Tuning a nanobody against a bacterial GTPase

The surface this nanobody comes to cover is a patch of strands, loops and helices on a bacterial protein annotated as a GTPase, possibly a single domain of it. Every structure and binding outcome here is a computer prediction, and none has been measured.

Target: MSLRESLKTIIQSVDGSLAAIIMAYDGIPIDEVTVEQSEFDMQLLSVEYATVLKEIKRAVDVIKMGDLEEVSISTSRTCVVVRILNDDLFTALIMSRDGNIGKGRYLLKLKSFEMLRELS

Starting nanobody: QVQLQESGGGLVQAGGSLRLSCAVSGSSFRILNSDWYRQAPGKQRELVASLLSGGNTKYADSVKGRFTITRDNAKNTVYLQMNSLKPEDTAVYYCHAAVRLPDEGNRVKHYWGQGTQVTVSS

This is the structural model for those sequences.
């Protein structure tokens, strides 16, 4: 299954989804799927959150209590779940605040194994 | 080792066209995404066009309808067709690629070209 097909499956299966991405820690997207006509600037969100994620990963590495696996960022309007793929890439699901975050977290984790296989 | 080399820049009159090329060379690599960026003097580097892994394209608003990004996978070459050029398109244009390296543990690395100057005269 291709990287894009994995992202599409997540979007189609999780209520409230706005976008699913695979991205490098410098904010450059490898691939993405977005729903039509989002009111949010997905590119700005992605770039800013990639910067924050890089700092979180650095801090986790310094603390030496295991590798970073997942981060979520919830605001009054959106929820973002980030899953680490490897040292180079992460995947994320962006949802509206009312989205099914539990299903989103589960499915993003499950699909991350498929994405890693495609990247191997 | 992967290398990116831009070509096709130069001086062109407003309303004219240029086609930039970015040749990706090296051993044992696979291109995941390809981009064109530009930087005008005194300005921050900005994204112009992206060709994502799944084949979708994205463009800066300032170039939509005028610029087209494509890739020839057989030649590992990325193109930027620039039509209806304006003086504000004057910049150094940089090719970028995210590349998977099977011989380096399937690491994903970013490579940039040296840039090619595009100058659009009024």
């Amino acid at each position: 299954m291709s990287l894009r097909e994995s992202l599409k499956t997540i979007i189609q299966s999780v209520d409230g989804s706005l976008a699913a991405i695979i991205m490098a820690y410098d904010g450059i997207p490898i691939d993405e799927v977005t729903v039509e006509q989002s009111e949010f600037d997905m590119q700005l969100l992605s770039v800013e959150y990639a910067t924050v994620l890089k700092e979180i990963k650095r801090a986790v590495d310094v603390i030496k209590m295991g590798d970073l696996e997942e981060v979520s960022i919830s605001t009054s309007r959106t929820c973002v779940v980030v899953r680490i793929l490897n040292d180079d890439l992460f995947t994320a699901l962006i949802m509206s605040r009312d989205g099914n975050i539990g299903k989103g977290r589960y499915l993003l984790k499950l699909k991350s194994f498929e994405m890693l296989r495609e990247l191997s | 080792q992967v290398q990116l080399q831009e070509s096709g820049g130069g001086l062109v009159q407003a309303g004219g066209s240029l086609r930039l090329s970015c040749a990706v060379s090296g051993s044992s690599f696979r291109i995941l995404n390809s981009d064109w960026y530009r930087q005008a003097p005194g300005k921050q580097r900005e994204l112009v066009a992206s060709l994502l892994s799944g084949g979708n394209t994205k463009y800066a608003d300032s170039v939509k309808g005028r610029f087209t990004i494509t890739r020839d996978n057989a030649k590992n070459t990325v193109y930027l067709q620039m039509n209806s050029l304006k003086p504000e398109d004057t910049a150094v244009y940089y090719c970028h690629a995210a590349v998977r390296l099977p011989d380096e543990g399937n690491r994903v690395k970013h490579y940039w070209g040296q840039g090619t100057q595009v100058t659009v005269s009024s």

Numbering is sequential along each chain. All substitutions are in the nanobody's binding loops, CDR1 to CDR3. Each step is made from the best design so far and compared with it, and substitutions carry forward only if they improve on it.

Step 1. Do R100M and H110Y, both in CDR3, raise, lower or preserve binding? Prediction: They lower it. The model cannot place either the start or this variant reliably on the target, so contacts offer no explanation.

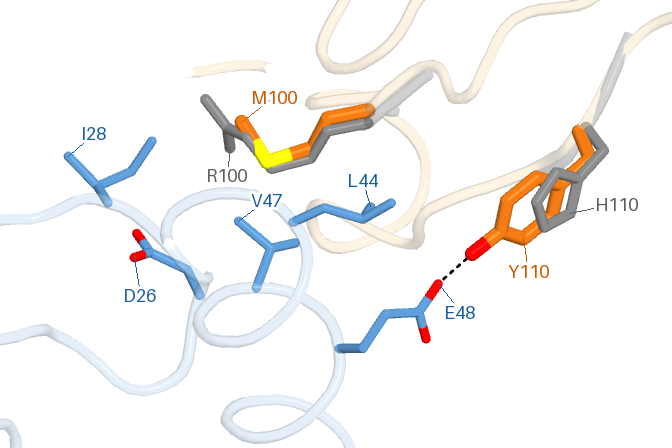
R100M and H110Y near target Asp26, Ile28 and Glu48, with the old binder laid onto the new pose, old side chains gray, new ones orange and target residues blue. Each close-up shows one of several predicted models, with close polar atoms joined by dashes; some don't hold up in repeat predictions, and the text doesn't count them.

Step 2. With V108I in CDR3, does the binder hold on any differently? Prediction: Yes, it loses hold. Isoleucine adds only a carbon, but the docking is uncertain before and after, leaving the cause unknown.

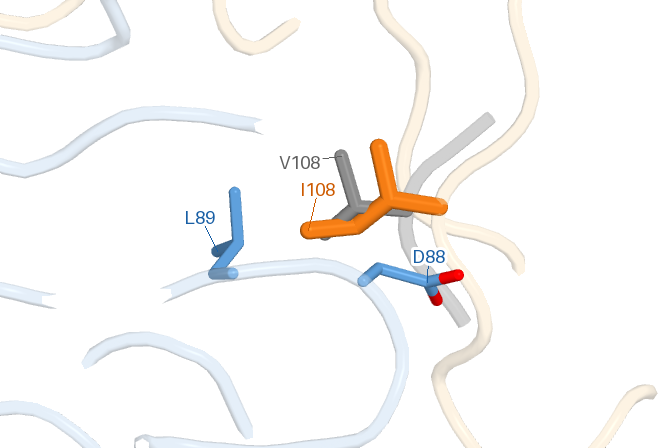
V108I with target Asp88 and Leu89.

Step 3. Would R100M alone improve on the best design so far? Prediction: Yes, an improvement, and it is kept. The binder now settles into a definite position, with Met100 against target Leu119. Methionine plausibly suits that greasy neighbor better than charged arginine does. The contrast with step 1 points to H110Y as the liability there.

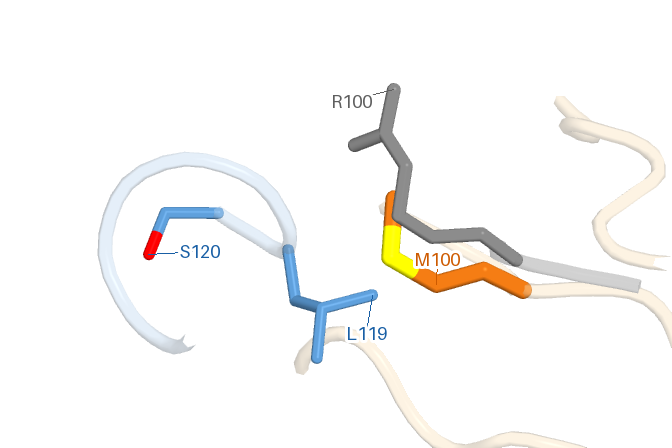
R100M with target Leu119 and Ser120.

Step 4. Is V108P in CDR3 expected to be an advance? Prediction: No, a long way backward. Val108 rests against target Asp88 and Leu89 and hydrogen-bonds to Asp88 through its backbone. Proline has no backbone NH to donate and constrains the loop, which may be why the docking becomes unreliable.

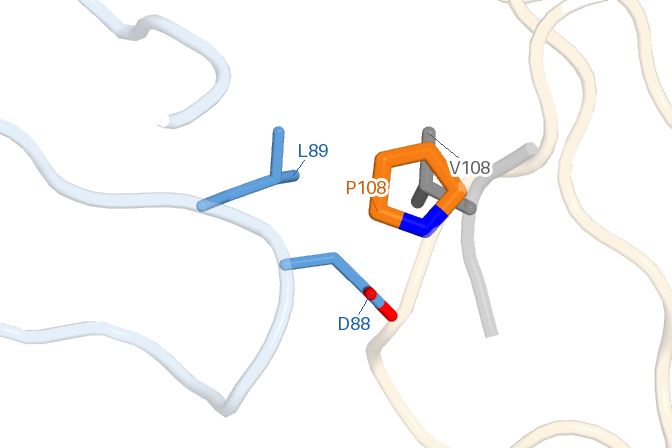
V108P laid onto the earlier pose, with target Asp88 and Leu89.

Step 5. What do L32E in CDR1 and S53M in CDR2 do to binding? Prediction: They lower it sharply. Binder Leu32 lies against target Ile30 and Leu119, while Ser53 touches Ile30 and Asp31 and pairs backbones with Ile30. The variant has no dependable placement. A charge among hydrophobic residues is a likely cost, though neither substitution is isolated.

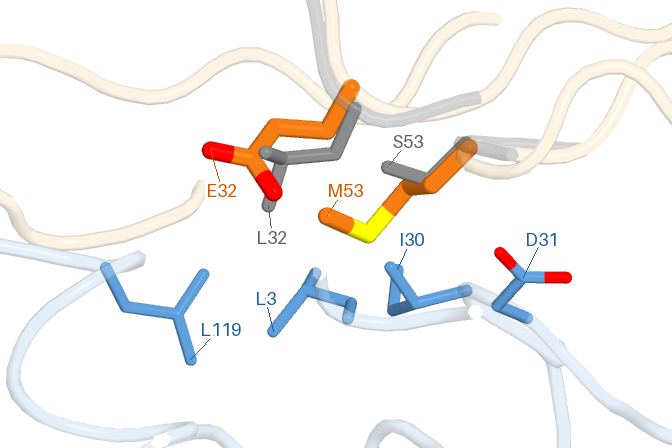
L32E and S53M laid onto the earlier pose, with target Leu3, Ile30, Asp31 and Leu119.

Step 6. Does G54K in CDR2 change the binder's grip? Prediction: Yes, it loses much of its hold. The backbone of Gly54 hydrogen-bonds to target Asp31, and with lysine the model cannot settle on an arrangement. The loop may need glycine's small size or flexibility.

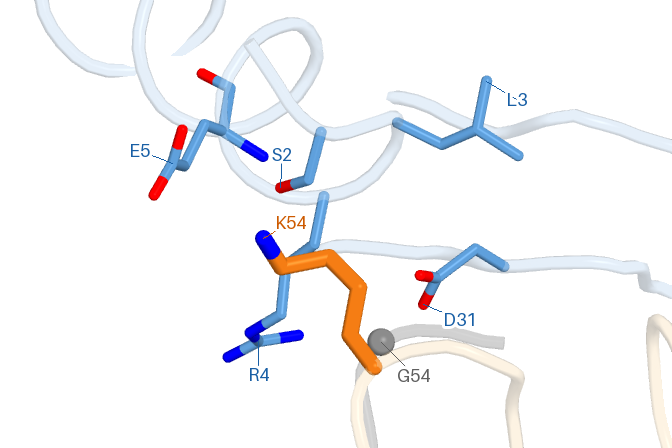
G54K laid onto the earlier pose, with target Leu3, Arg4 and Asp31.

Step 7. Would S53I in CDR2 give us a better binder? Prediction: No, a setback. Serine's backbone pairing with target Ile30 gives way to an uncertain docking. Isoleucine branches close to the backbone and might crowd that pairing.

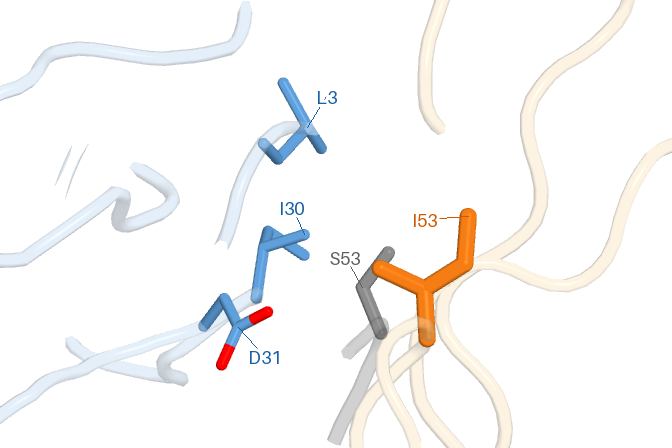
S53I laid onto the earlier pose, with target Leu3, Ile30 and Asp31.

Step 8. Are L52I and K58R, both in CDR2, predicted to help? Prediction: No, they do much worse. Leu52 lies along the target from Pro29 to Glu32, and Lys58 forms a salt bridge with Glu32. Both substitutions preserve chemical character, yet the placement becomes doubtful. Shape seems to matter, at one position or both.

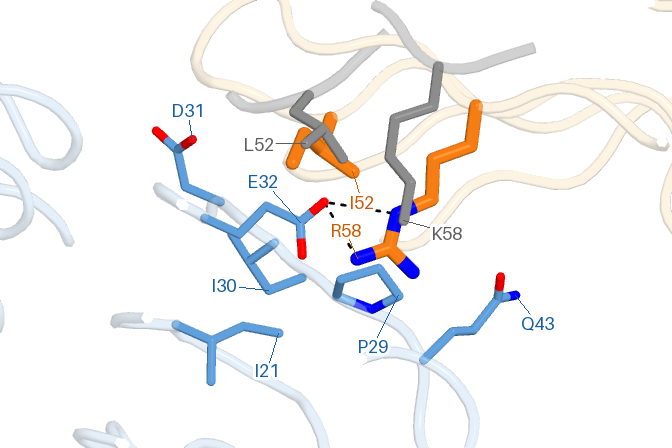
L52I and K58R with target Pro29, Ile30, Asp31 and Glu32.

Step 9. Does G54S in CDR2 raise, lower or preserve binding? Prediction: It lowers it greatly. Even a small serine, replacing the glycine that bonds to target Asp31, leaves the docking unresolved. This suggests a backbone shape that tolerates side chains poorly.

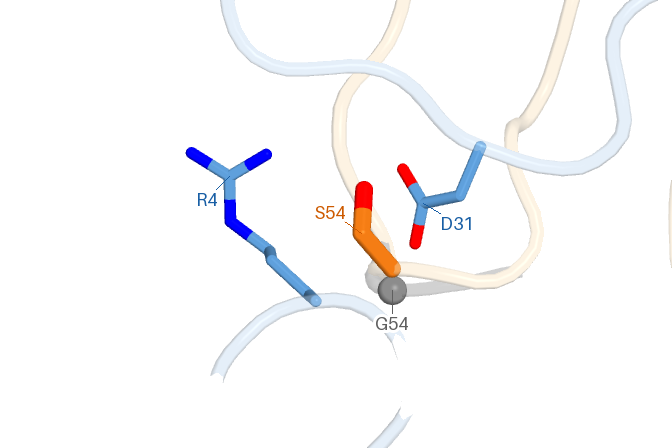
G54S laid onto the earlier pose, with target Arg4 and Asp31.

Step 10. With R30K and D35W in CDR1, does the binder hold on differently? Prediction: Yes, far less well. Binder Arg30 makes a salt bridge with target Glu118 and hydrogen-bonds to its backbone, while Asp35 only grazes target Ile28. The variant cannot be placed with confidence. Lysine's shorter reach or tryptophan's bulk could be responsible.

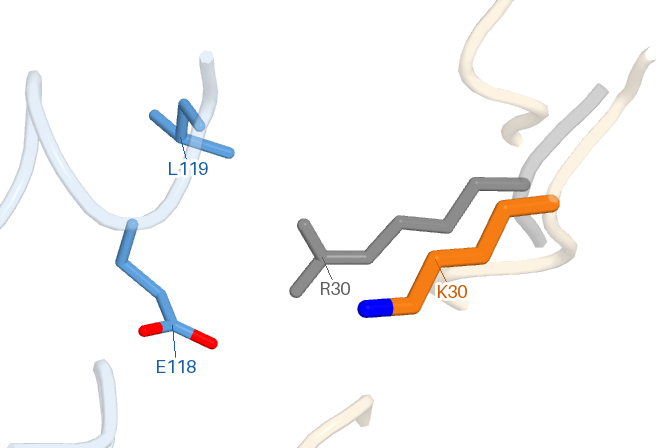
R30K laid onto the earlier pose, with target Glu118 and Leu119.

Step 11. Would L52I with S53T in CDR2 improve on the best design so far? Prediction: No, a large setback. Leu52 and Ser53 together follow the target from Pro29 to Glu32, and no reliable fit survives their replacement. Both new residues branch near the backbone, echoing steps 7 and 8, although L52I is never tested alone.

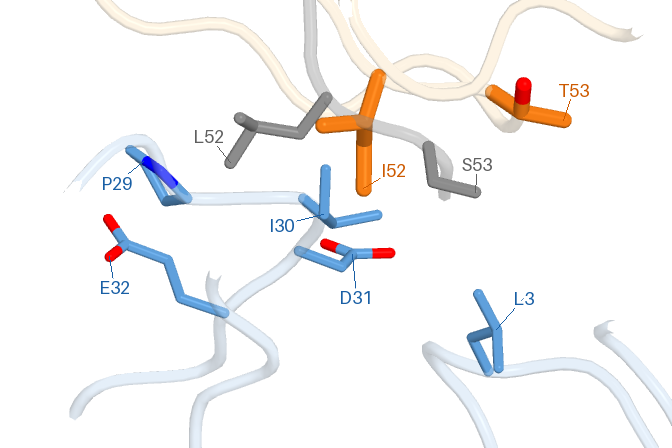
L52I and S53T laid onto the earlier pose, with target Pro29, Ile30, Asp31 and Glu32.

Step 12. Is A98I in CDR3 expected to be an advance? Prediction: Yes, an improvement, and it carries forward. Alanine hardly reaches target Ile30, whereas isoleucine nestles against both Ile28 and Ile30. Filling this hydrophobic gap apparently outweighs the packing lost between binder Arg107 and target Asp88, and between binder His110 and target Asp26.

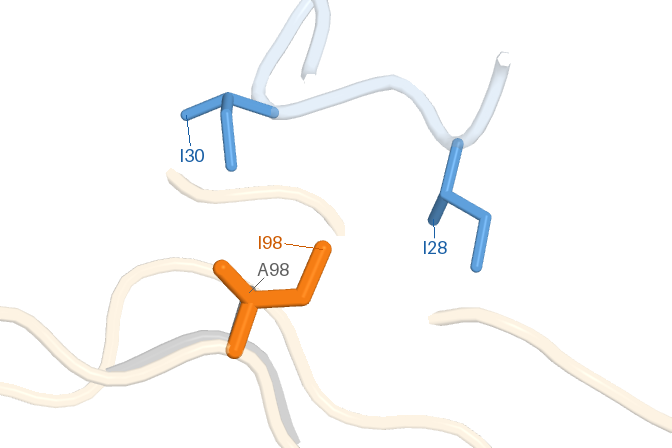
A98I with target Ile28 and Ile30.

Step 13. What do N33R in CDR1 and S53F in CDR2 do to binding? Prediction: They raise it greatly, and both are kept. Arg33 retains asparagine's hydrogen bond to the backbone of target Pro29 and leans on Ile28 instead of Ile30. Phe53 gives up serine's hydrogen bond to target Asp31 but keeps the backbone pairing with Ile30, and its ring meets Leu3, Ile30, Glu118 and Leu119. Covering that largely hydrophobic patch is an appealing explanation, but the credit belongs to the pair.

Elsewhere, binder Arg30 trades its salt bridge with target Glu118 for a bond to the backbone of Ser120. Binder Leu52 leaves target Pro29, and binder Asn106 draws back from Ser120.

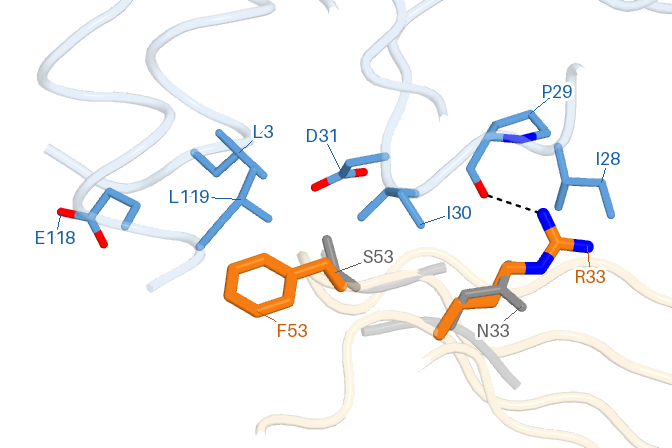
N33R and S53F with target Leu3, Ile28, Pro29, Ile30 and Leu119.

Step 14. Do K58Y in CDR2 and I98S in CDR3 change the grip? Prediction: Yes, it loosens. Tyr58 makes no lasting contact where lysine had a salt bridge with target Glu32, and small, polar Ser98 only brushes Ile28 and Ile30, which isoleucine covered. Either loss could contribute.

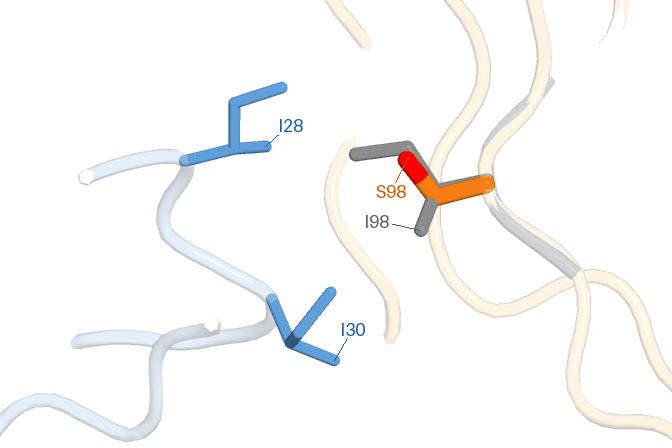
I98S with target Ile28 and Ile30.

Step 15. Would R107Y in CDR3 give us a better binder? Prediction: No, a large setback. In the best design so far, Arg107 forms a salt bridge with target Asp88. Tyrosine still touches Asp88 but is neutral, so the charge pairing is probably what counts.

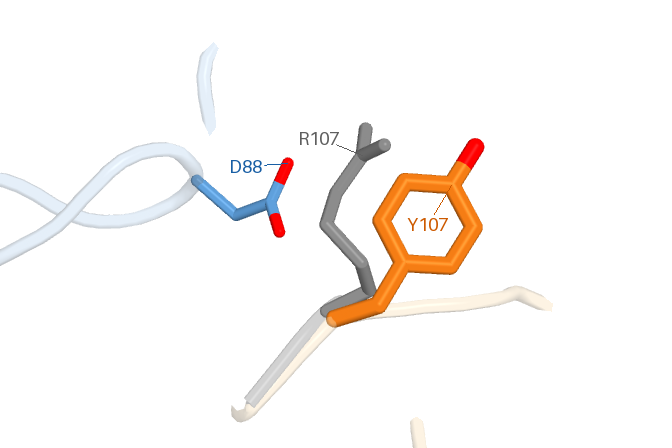
R107Y with target Asp88.

Step 16. Is F53W in CDR2 predicted to help? Prediction: No, it goes backward. Tryptophan keeps the backbone pairing and the contacts with target Leu3 and Ile30, but touches Asp31 in place of Glu118 and Leu119. The larger ring seems to fit the patch less well.

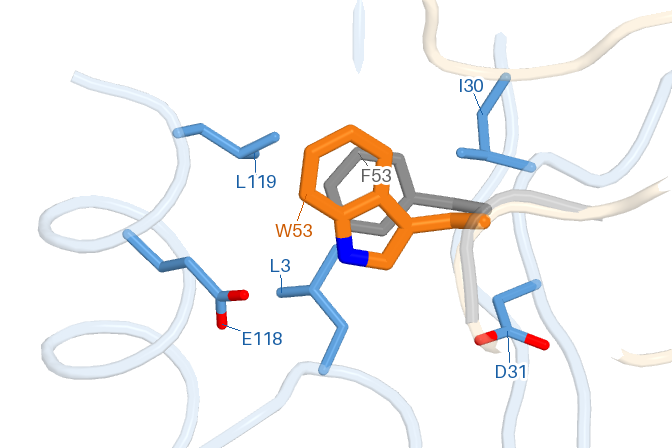
F53W with target Leu3, Ile30, Asp31, Glu118 and Leu119.

Step 17. Do R33Y in CDR1 and G54E in CDR2 raise, lower or preserve binding? Prediction: They lower it sharply. Tyr33 stays against target Ile28 but lacks arginine's bond to the Pro29 backbone. Glu54 keeps the backbone bond to target Asp31 and reaches Leu3 and Arg4, yet brings a negative charge close to Asp31. Repulsion may add to the cost of losing glycine, though the two substitutions cannot be separated.

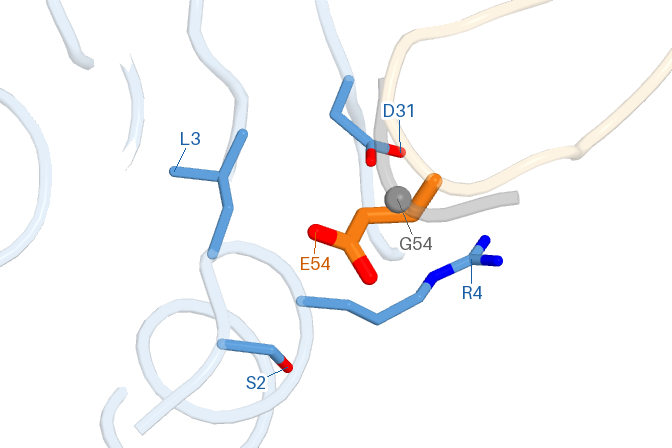
G54E with target Leu3, Arg4 and Asp31.

Step 18. With P102L and N106L in CDR3, does the binder hold on differently? Prediction: Yes, it holds better, and both are kept. Pro102 had no persistent contact, and Asn106 only skimmed target Asn86, Asp88 and Ser120. Both leucines now rest on Ser120, and Leu106 also meets target Leu116 and bonds through its backbone to Asn86. Together they probably extend the buried surface, although binder Arg30 loses its bond to the Glu118 backbone.

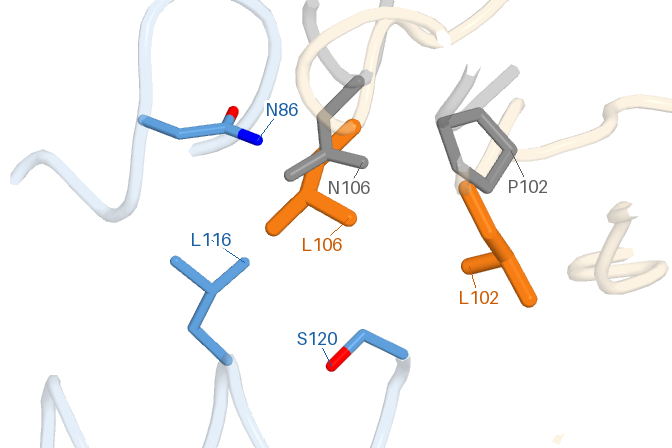
P102L and N106L with target Asn86, Leu116 and Ser120.

The best design overall carries N33R, S53F, A98I, R100M, P102L and N106L. It is predicted to bind far better than the start, with a confidently modelled interface.

Final nanobody: QVQLQESGGGLVQAGGSLRLSCAVSGSSFRILRSDWYRQAPGKQRELVASLLFGGNTKYADSVKGRFTITRDNAKNTVYLQMNSLKPEDTAVYYCHAIVMLLDEGLRVKHYWGQGTQVTVSS

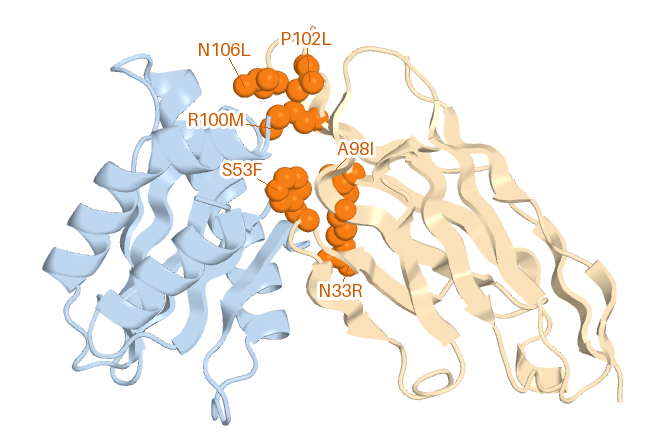
The final complex, with the target pale blue, the binder pale orange and side chains that differ from the start as orange spheres.

The predictions favor a binder that covers the target's hydrophobic Leu3, Ile28, Ile30, Leu116 and Leu119 with well-fitted nonpolar side chains. Binder Leu32, Phe53, Ile98, Met100 and Leu106 do this, with Leu52 and Leu102 alongside. The clearest individual cases are methionine at 100, isoleucine at 98 and phenylalanine over tryptophan at 53.

Around this core, they favor positive charges facing the target's acids: Arg107 at Asp88 and, less directly tested, Lys58 at Glu32. Binder Arg30 and Arg33 hydrogen-bond to the target backbone, Asn56 to target Arg4 and the Glu32 backbone, and His110 to target Asp26. The backbones of binder residues 53, 54, 106 and 108 supply further hydrogen bonds.

The predictions argue against replacing Gly54, putting proline or isoleucine at 108, placing isoleucine at 53, tyrosine at 110 or a neutral residue at 107. On the weaker evidence of paired substitutions, they also discourage isoleucine at 52 and acidic side chains beside the hydrophobic patch or target Asp31.